# Replacements in a minibinder against a Myxococcota carbonic anhydrase

The starting design was a 76-residue minibinder that rested on its target, a carbonic anhydrase from Myxococcota, through its loops and second helix.

Target sequence: MIEELLKLKEGNKRFAAGESNQDVKSISSQRISVAQRQKPFAVILGCSDSRVPAELVFDQGLGDLFVVRVAGNVVAPSQVGSVEFAVTMFGSPLVVVLGHSNCGAIEATIDAMKNPGESTSINIQAIVKRVKPAIESLLLNTTLDQVKTEDAVKANVQKSVAQLSSASEIIESKVTDGRLKVIGACYDLKTGVVDFYD

Starting design: QENNDDFYDDEDIKEYLAAAEEQKKEFEKNGPDAIKIVPPGQPKPPTFEEYVDRQIAFAKRKGFDRLYEALLKYKN

Predicted structure:
């Protein structure tokens, strides 16, 4: 897991500096080499935001990462199941919950909390209801009008990290036994840099 | 501790119980080998009842109150 985390940090450093190793030509040969099986060294639970593709952000190739994407990098039962699948079937020793700056799901949740009489679709509410507790935890020390998006993004990542263990005895036991590490991180859209909460 | 009774909604719980019923059938055919993966350091549950009891205990410990009550009712 230390080695796997260093791979992600080093890959992000290359990406942020415009010095990525991965290119279109190498991806074609990678596609063939992994067609029979995969052994991802890390699981990335990230946002669906089109600006946050994990393989690019971490400068990794096909088969290197098991990627789970959902708006707001929230944890519902299907995200727990996806992570369980990867850590049991492939033995991936590292899970990174990857939030990002200017996350639309975070902003939408703050707006919904400020305007509780306005409804969104029942399906969007499935996202909002999972982000909302992280923002509510911030309200112990601030007001809703003063919540900064950056703090809400971090709180949501930390909440999602906690929920993976709280909803899964498999994940919880692997973390307790030192076989799995689950950490949060935040990608800055402007700088390209990922800040790991390790 | 997170006591989030909304994590599993009514449809999630319904599907959870349906999956448990399918697991029961696999236990009847294959015994403990029906369970492919258990948390590290735990033996495979020797019976379907023990499998369900582990789910009940986990739901209670984590504060999934509606799932917990649904599993109790299912067991009985």
């Amino acid at each position: 897991m230390i080695e796997e985390l260093l791979k992600l940090k080093e890959g992000n450093k290359r990406f942020a500096a415009g010095e990525s190793n991965q290119d279109v030509k190498s991806i074609s040969s990678q596609r063939i080499s992994v067609a029979q099986r995969q052994k991802p060294f890390a699981v990335i639970l990230g946002c669906s935001d089109s600006r946050v593709p994990a393989e690019l952000v971490f400068d990794q190739g096909l088969g290197d990462l098991f990627v789970v994407r959902v708006a707001g990098n929230v944890v519902a039962p299907s995200q727990v199941g996806s992570v369980e699948f990867a850590v049991t079937m492939f033995g991936s020793p590292l899970v990174v919950v990857l939030g990002h700056s200017n996350c639309g799901a975070i902003e939408a949740t703050i707006d919904a909390m400020k305007n509780p009489g306005e409804s969104t679709s029942i399906n969007i509410q499935a996202i909002v209801k999972r982000v909302k507790p992280a923002i509510e935890s911030l309200l112990l020390n601030t007001t809703l009008d003063q919540v900064k998006t950056e703090d809400a993004v971090k709180a949501n990542v930390q909440k999602s990290v906690a929920q993976l263990s709280s909803a899964s005895e498999i994940i919880e036991s692997k973390v307790t036994d030192g076989r799995l590490k689950v950490i949060g991180a935040c990608y800055d859209l402007k700088t390209g840099v990922v800040d790991f909460y390790d | 501790q997170e006591n989030n009774d909304d994590f599993y909604d009514d449809e999630d719980i319904k599907e959870y119980l349906a999956a448990a019923e399918e697991q029961k059938k696999e236990f009847e055919k294959n015994g403990p080998d029906a369970i492919k993966i258990v948390p590290p350091g735990q033996p495979k549950p020797p019976t379907f009842e023990e499998y369900v009891d582990r789910q009940i205990a986990f739901a209670k410990r984590k504060g999934f109150d509606r799932l917990y009550e649904a599993l109790l009712k299912y067991k009985n």

Binder F7 lay against a nonpolar target patch formed by V75, A76, P77, V80 and A167. The binder loop from I37 to Q42 ran across target T88, M89, E169, I170, S173, K174 and R179. From helix 2, binder F58 covered target A167 to E169, while R61 and K62 formed salt bridges with target E172. All structures and binding outcomes here were predicted by computation, and none was measured.

## P40D

Binder loop residue P40 rested against target S173, K174 and R179. The P40D variant was predicted to bind better and became the running best. D40 formed salt bridges with K174 and R179, and its backbone hydrogen-bonded to S173. Either the charge pairing or the release from proline's backbone constraints may have helped, despite the like charge of target D177 nearby.

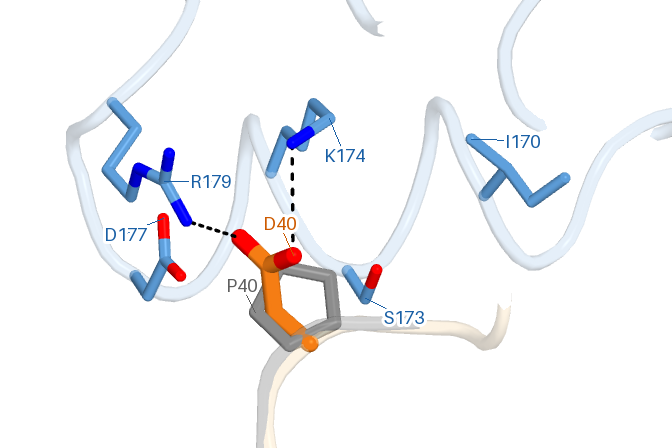
P40D is shown with the old side chain gray, the new one orange, and target I170, S173, K174, D177 and R179 blue. Each close-up shows one of several predicted models, with close polar atoms joined by dashes; the text follows the consensus of the predictions, so the two can differ.

## E2D/K62N

Binder loop residue E2 grazed target S166, while K62 in helix 2 touched S166 and paired with target E172. Predicted binding went down with E2D/K62N. D2 made no lasting contact, and N62 hydrogen-bonded to the S166 backbone but lacked the salt bridge. That loss was the likeliest cost, although the replacements were not separated.

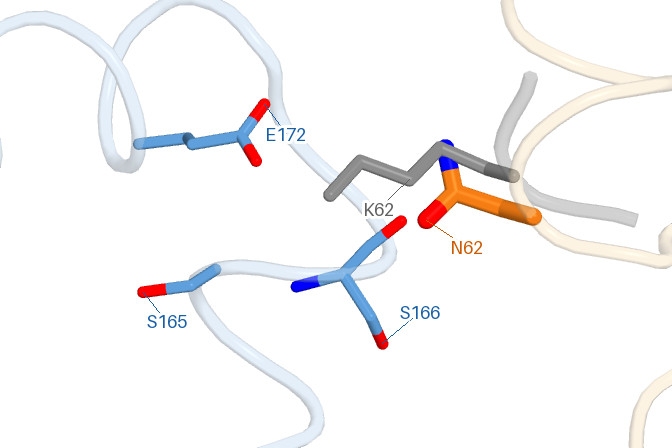
K62N is shown with target S165, S166 and E172.

## I35V

Binder I35 sat in a loop without steady contact with the target. With I35V, the modelled grip was about the same, and the replacement was not carried forward. Valine also stayed clear, so removing a carbon probably changed little at the interface.

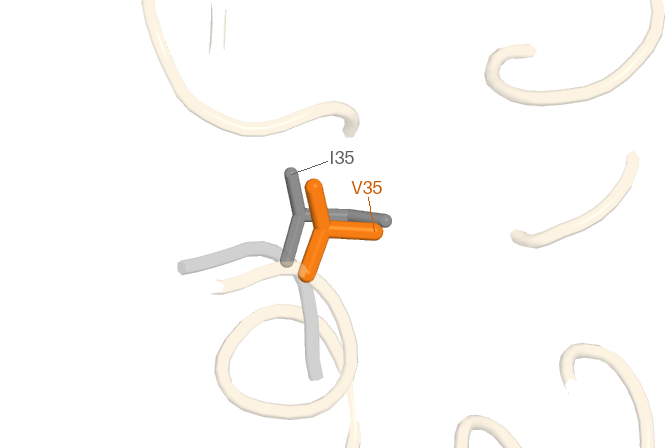
I35V is shown, with no target residue near enough to draw.

## D40S

Binder D40 bonded through its backbone to target S173 and paired with target K174 and R179. In the D40S variant, predicted recognition was about equal to that of the running best, which retained D40. Serine kept the backbone bond and hydrogen-bonded to R179. The salt bridges thus seemed dispensable, and the earlier gain may have come from the backbone bond that proline lacked.

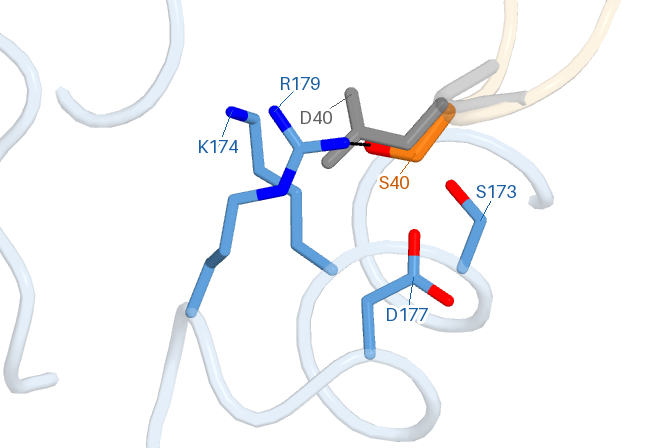
D40S is shown with target S173, K174, D177 and R179.

## F7W/F64N

Binder F7 occupied the nonpolar patch, and F64, in another loop, leaned on target A167. The F7W/F64N variant was predicted to bind far worse and was dropped. It could not be placed reliably on the target, so its contacts were unknown. Tryptophan may have been too bulky for the patch, but this candidate alone could not assign blame.

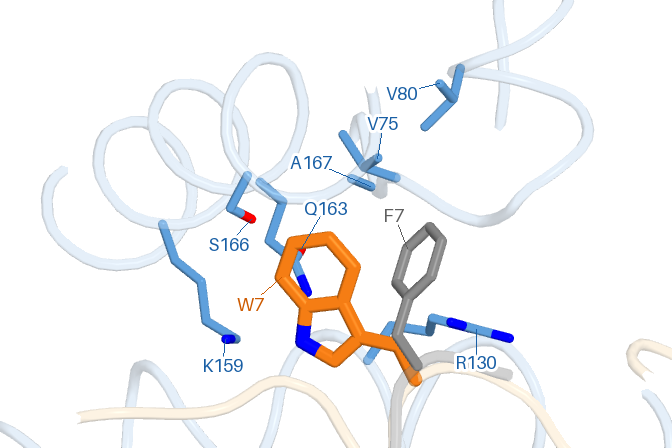
F7W, laid onto the earlier design's pose, is shown with target V75, V80, R130, Q163 and A167.

## P39F/F58K

Binder loop residue P39 touched target E169 and I170, and F58 in helix 2 covered target A167, S168 and E169. Computed binding fell sharply with P39F/F58K, and no dependable bound arrangement emerged. Losing proline's rigidity, trading a flat aromatic ring for a flexible charged chain, or both could have been responsible.

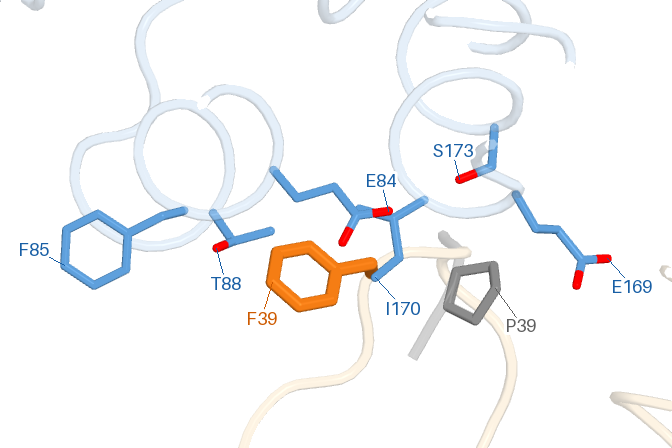
P39F, laid onto the earlier design's pose, is shown with target F85, T88, E169 and I170.

## P39E/Q42M

Binder P39 lay against target E169 and I170, and Q42 in the same loop hydrogen-bonded to E169. With P39E/Q42M, the binder was predicted to grip less well. E39 only brushed I170, and M42 held no contact. Binder R54 gained a salt bridge to E169, but binder D9 lost its pairing with target K129, I37 left I170, and D40 lost its backbone bond to target S173. The spread of losses suggested that the loop had shifted.

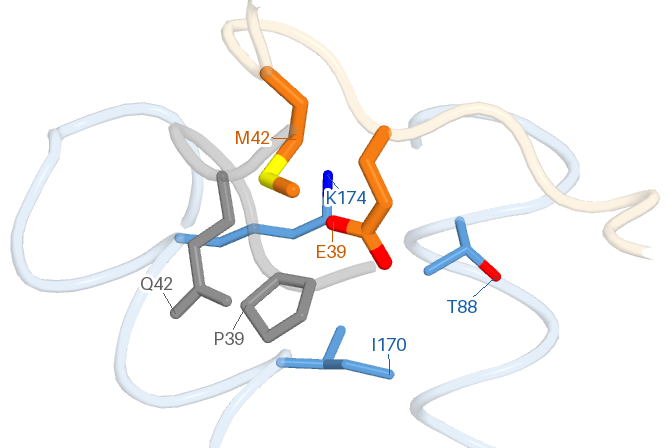
P39E/Q42M is shown with target T88, I170 and K174, with the old binder laid onto the new pose.

## F7L/D12I

Binder F7 covered the nonpolar patch, while D12 in helix 1 skimmed target P77 and R130. In the F7L/D12I variant, predicted recognition was far poorer than in the running best. Its position on the target was uncertain. Leucine may have been a poor substitute for the broad phenyl ring, although D12I could also have contributed.

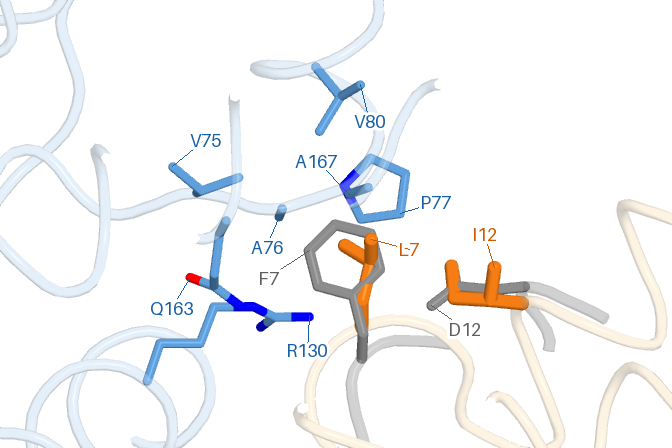
F7L/D12I is shown with target V75, P77, V80, R130 and A167.

## P39D/D40L

Binder P39 met target E169 and I170, and its neighbour D40 engaged target S173, K174 and R179. The P39D/D40L variant was dropped as a weaker predicted binder. D39 scarcely reached I170, and L40 made only a backbone bond to R179. Binder D9, I37 and Q42 lost their links to target K129, T88 and E169, respectively. An acid near E169 and a nonpolar side chain at a polar site were both plausible liabilities.

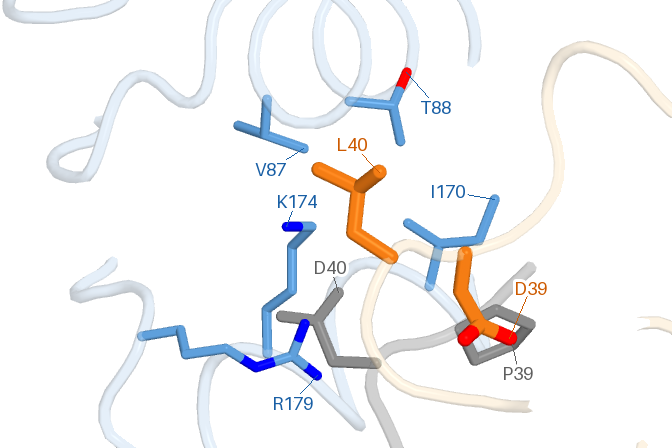
P39D/D40L is shown with target T88, I170, K174 and R179, with the old binder laid onto the new pose.

## F58W

Binder F58 spanned target A167, S168 and E169 from helix 2. Expected binding went down with F58W. Tryptophan still touched A167 and E169 but left S168. Binder Y8 gained a hydrogen bond to the A167 backbone, while binder D9 lost its salt bridge to target K129. The larger ring probably fitted this stretch less closely.

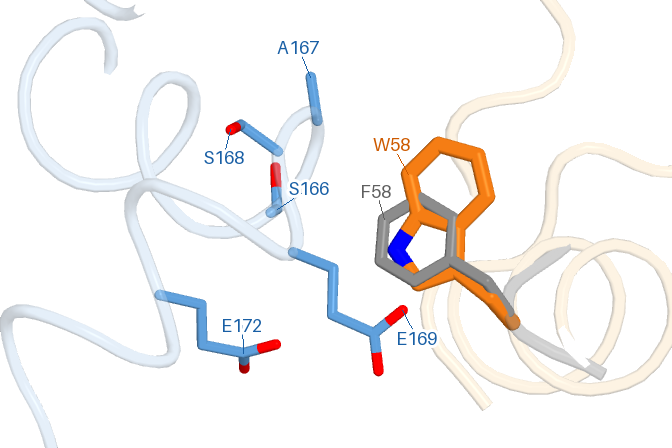
F58W is shown with target S166, A167, S168, E169 and E172.

## Q55K/F64N

Binder Q55 in helix 2 had no regular partner, and loop residue F64 touched target A167. With Q55K/F64N, the predicted grip improved, and this candidate became the running best. Neither new side chain held a contact, but binder D12 settled against target P77, and binder F58 reached target S166. The contacts did not clearly explain the gain, though lysine may have suited the acidic surface facing helix 2. F64N was tolerated here, which pointed to F7W as the earlier problem.

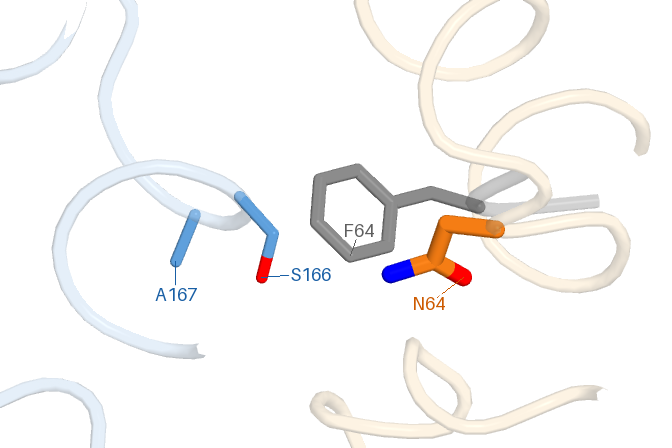
F64N is shown with target S166 and A167.

## D9T/D12Y

Binder loop residue D9 paired with target K129, while D12 in helix 1 touched target P77 and paired with target R130. In the D9T/D12Y variant, modelled recognition improved over the running best, and both replacements were carried forward. T9 only grazed K129, and Y12 lay against P77.

Although those salt bridges were gone, binder D6 now rested on R130, bonded to it through its backbone and paired with target K159. Binder F7 lost its backbone bond to R130, binder Y8 left P77, and binder P39 left target I170. The new anchoring by D6 may have outweighed these losses.

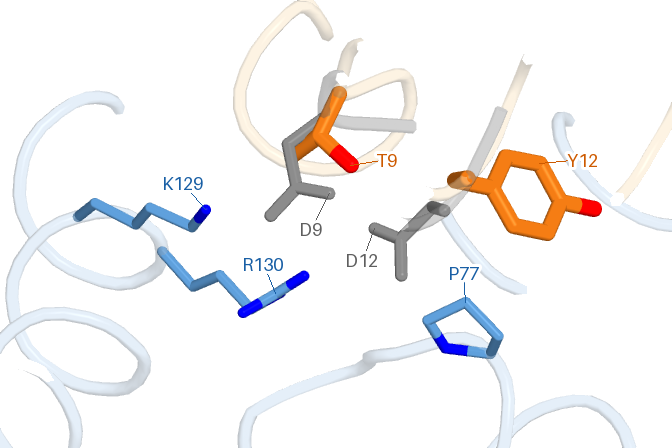
D9T/D12Y is shown with target P77, K129 and R130.

## F7L/D40Q

Binder F7 touched the nonpolar patch and target Q163, while D40 held target S173, K174 and R179. The F7L/D40Q variant was predicted to bind far worse and was discarded. No trustworthy placement was found. Both candidates containing F7L had now fared badly, which implicated leucine without isolating it.

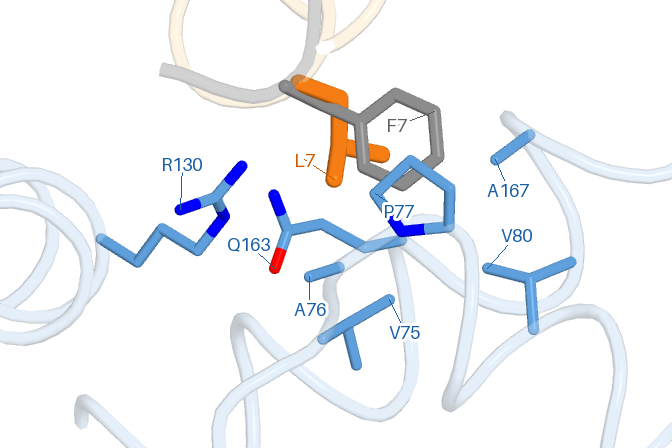
F7L is shown with target V75, A76, P77, V80, Q163 and A167.

## D6G/E69D

Binder loop residue D6 engaged target R130 and K159, whereas E69 in helix 3 had no stable contact. Predicted binding dropped steeply with D6G/E69D. Glycine kept the backbone bond to R130 but lost the packing and the K159 salt bridge, and D69 remained unengaged. The missing side chain at position 6, perhaps with added loop flexibility, was the likelier cause.

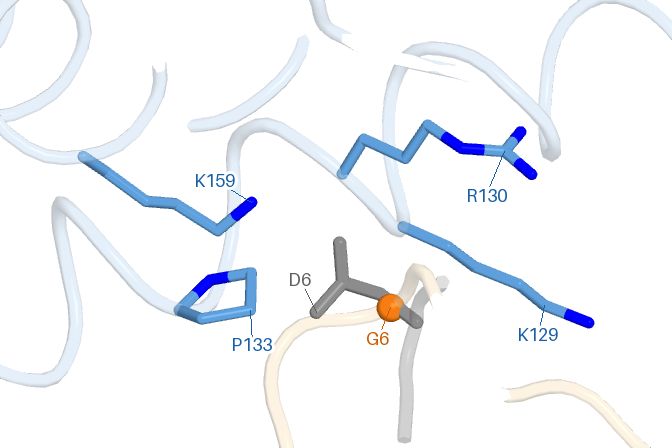
D6G is shown with target K129, R130, P133 and K159.

## F7Y/P39N

Binder F7 sat on the nonpolar patch, and P39 touched target E169. With F7Y/P39N, the computed grip was far weaker. Y7 stayed on the patch but lost target V75, and N39 had no lasting partner. Binder D40 also lost its backbone bond to target S173 and its salt bridge to target K174. A hydroxyl in nonpolar surroundings and a looser loop may each have hurt.

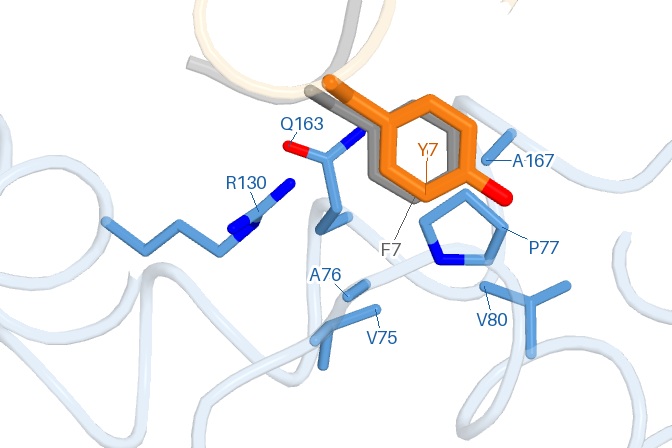
F7Y is shown with target V75, A76, P77, V80, Q163 and A167.

## R54H/R61D

In binder helix 2, R54 brushed target E169, and R61 formed salt bridges with target E169 and E172. In the R54H/R61D variant, predicted recognition was much poorer than in the running best. H54 still brushed E169, but D61 was disengaged. Binder K55 picked up a salt bridge to E169, while binder Q42 lost its bond there and binder F58 left target A167. Charge reversal opposite the glutamates probably did most of the damage.

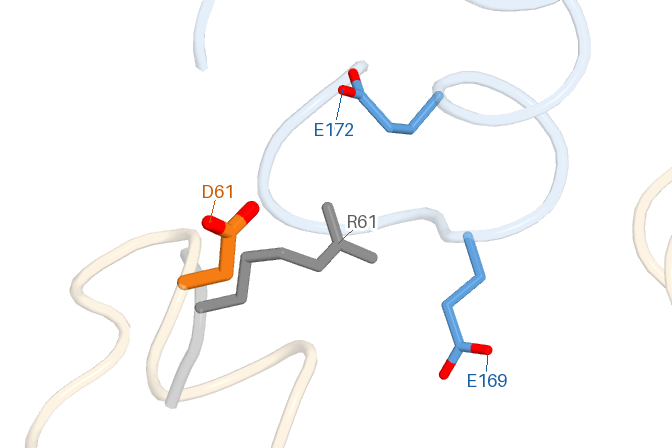
R61D is shown with target E169 and E172.

## The final design

The overall best carried D9T/D12Y/P40D/Q55K/F64N. It was predicted to bind far better than the starting design, and its interface was modelled with confidence. In this complex, binder N64 hydrogen-bonded to the backbone of target S166.

Final sequence: QENNDDFYTDEYIKEYLAAAEEQKKEFEKNGPDAIKIVPDGQPKPPTFEEYVDRKIAFAKRKGNDRLYEALLKYKN

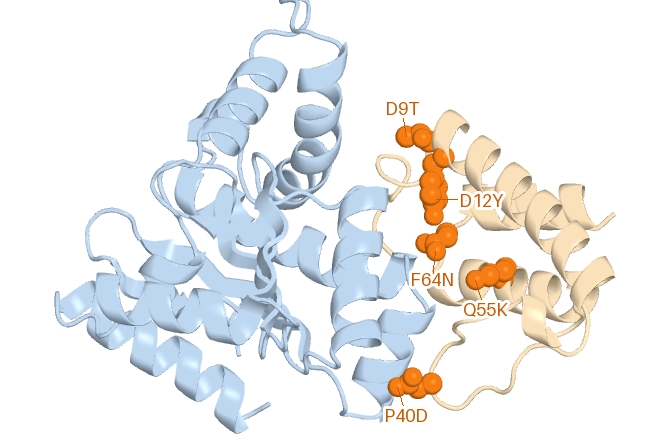
The whole final complex is shown with the target pale blue, the binder pale orange and side chains that differ from the start as orange spheres.

## What the predictions favored

The predictions favored phenylalanine at binder position 7, on the nonpolar patch around target V75 and V80, and at position 58, over target S166 to E169. They also favored matching charges, with binder D6 beside target R130 and K159, and binder R61 and K62 facing the acidic pair E169 and E172. Binder T9 and Y12 helped together, as did K55 and N64.

In the binder's central loop, the preference was for proline at 39 and a small polar residue, aspartate or serine, at 40, with its backbone bonded to target S173.

The changes to avoid were enlarging binder F58 or making it charged, replacing F7 or P39, removing the D6 side chain, and losing the positive charge at 61 or 62. Of these, only F58W was tested alone, so the other cautions were inferred from paired replacements.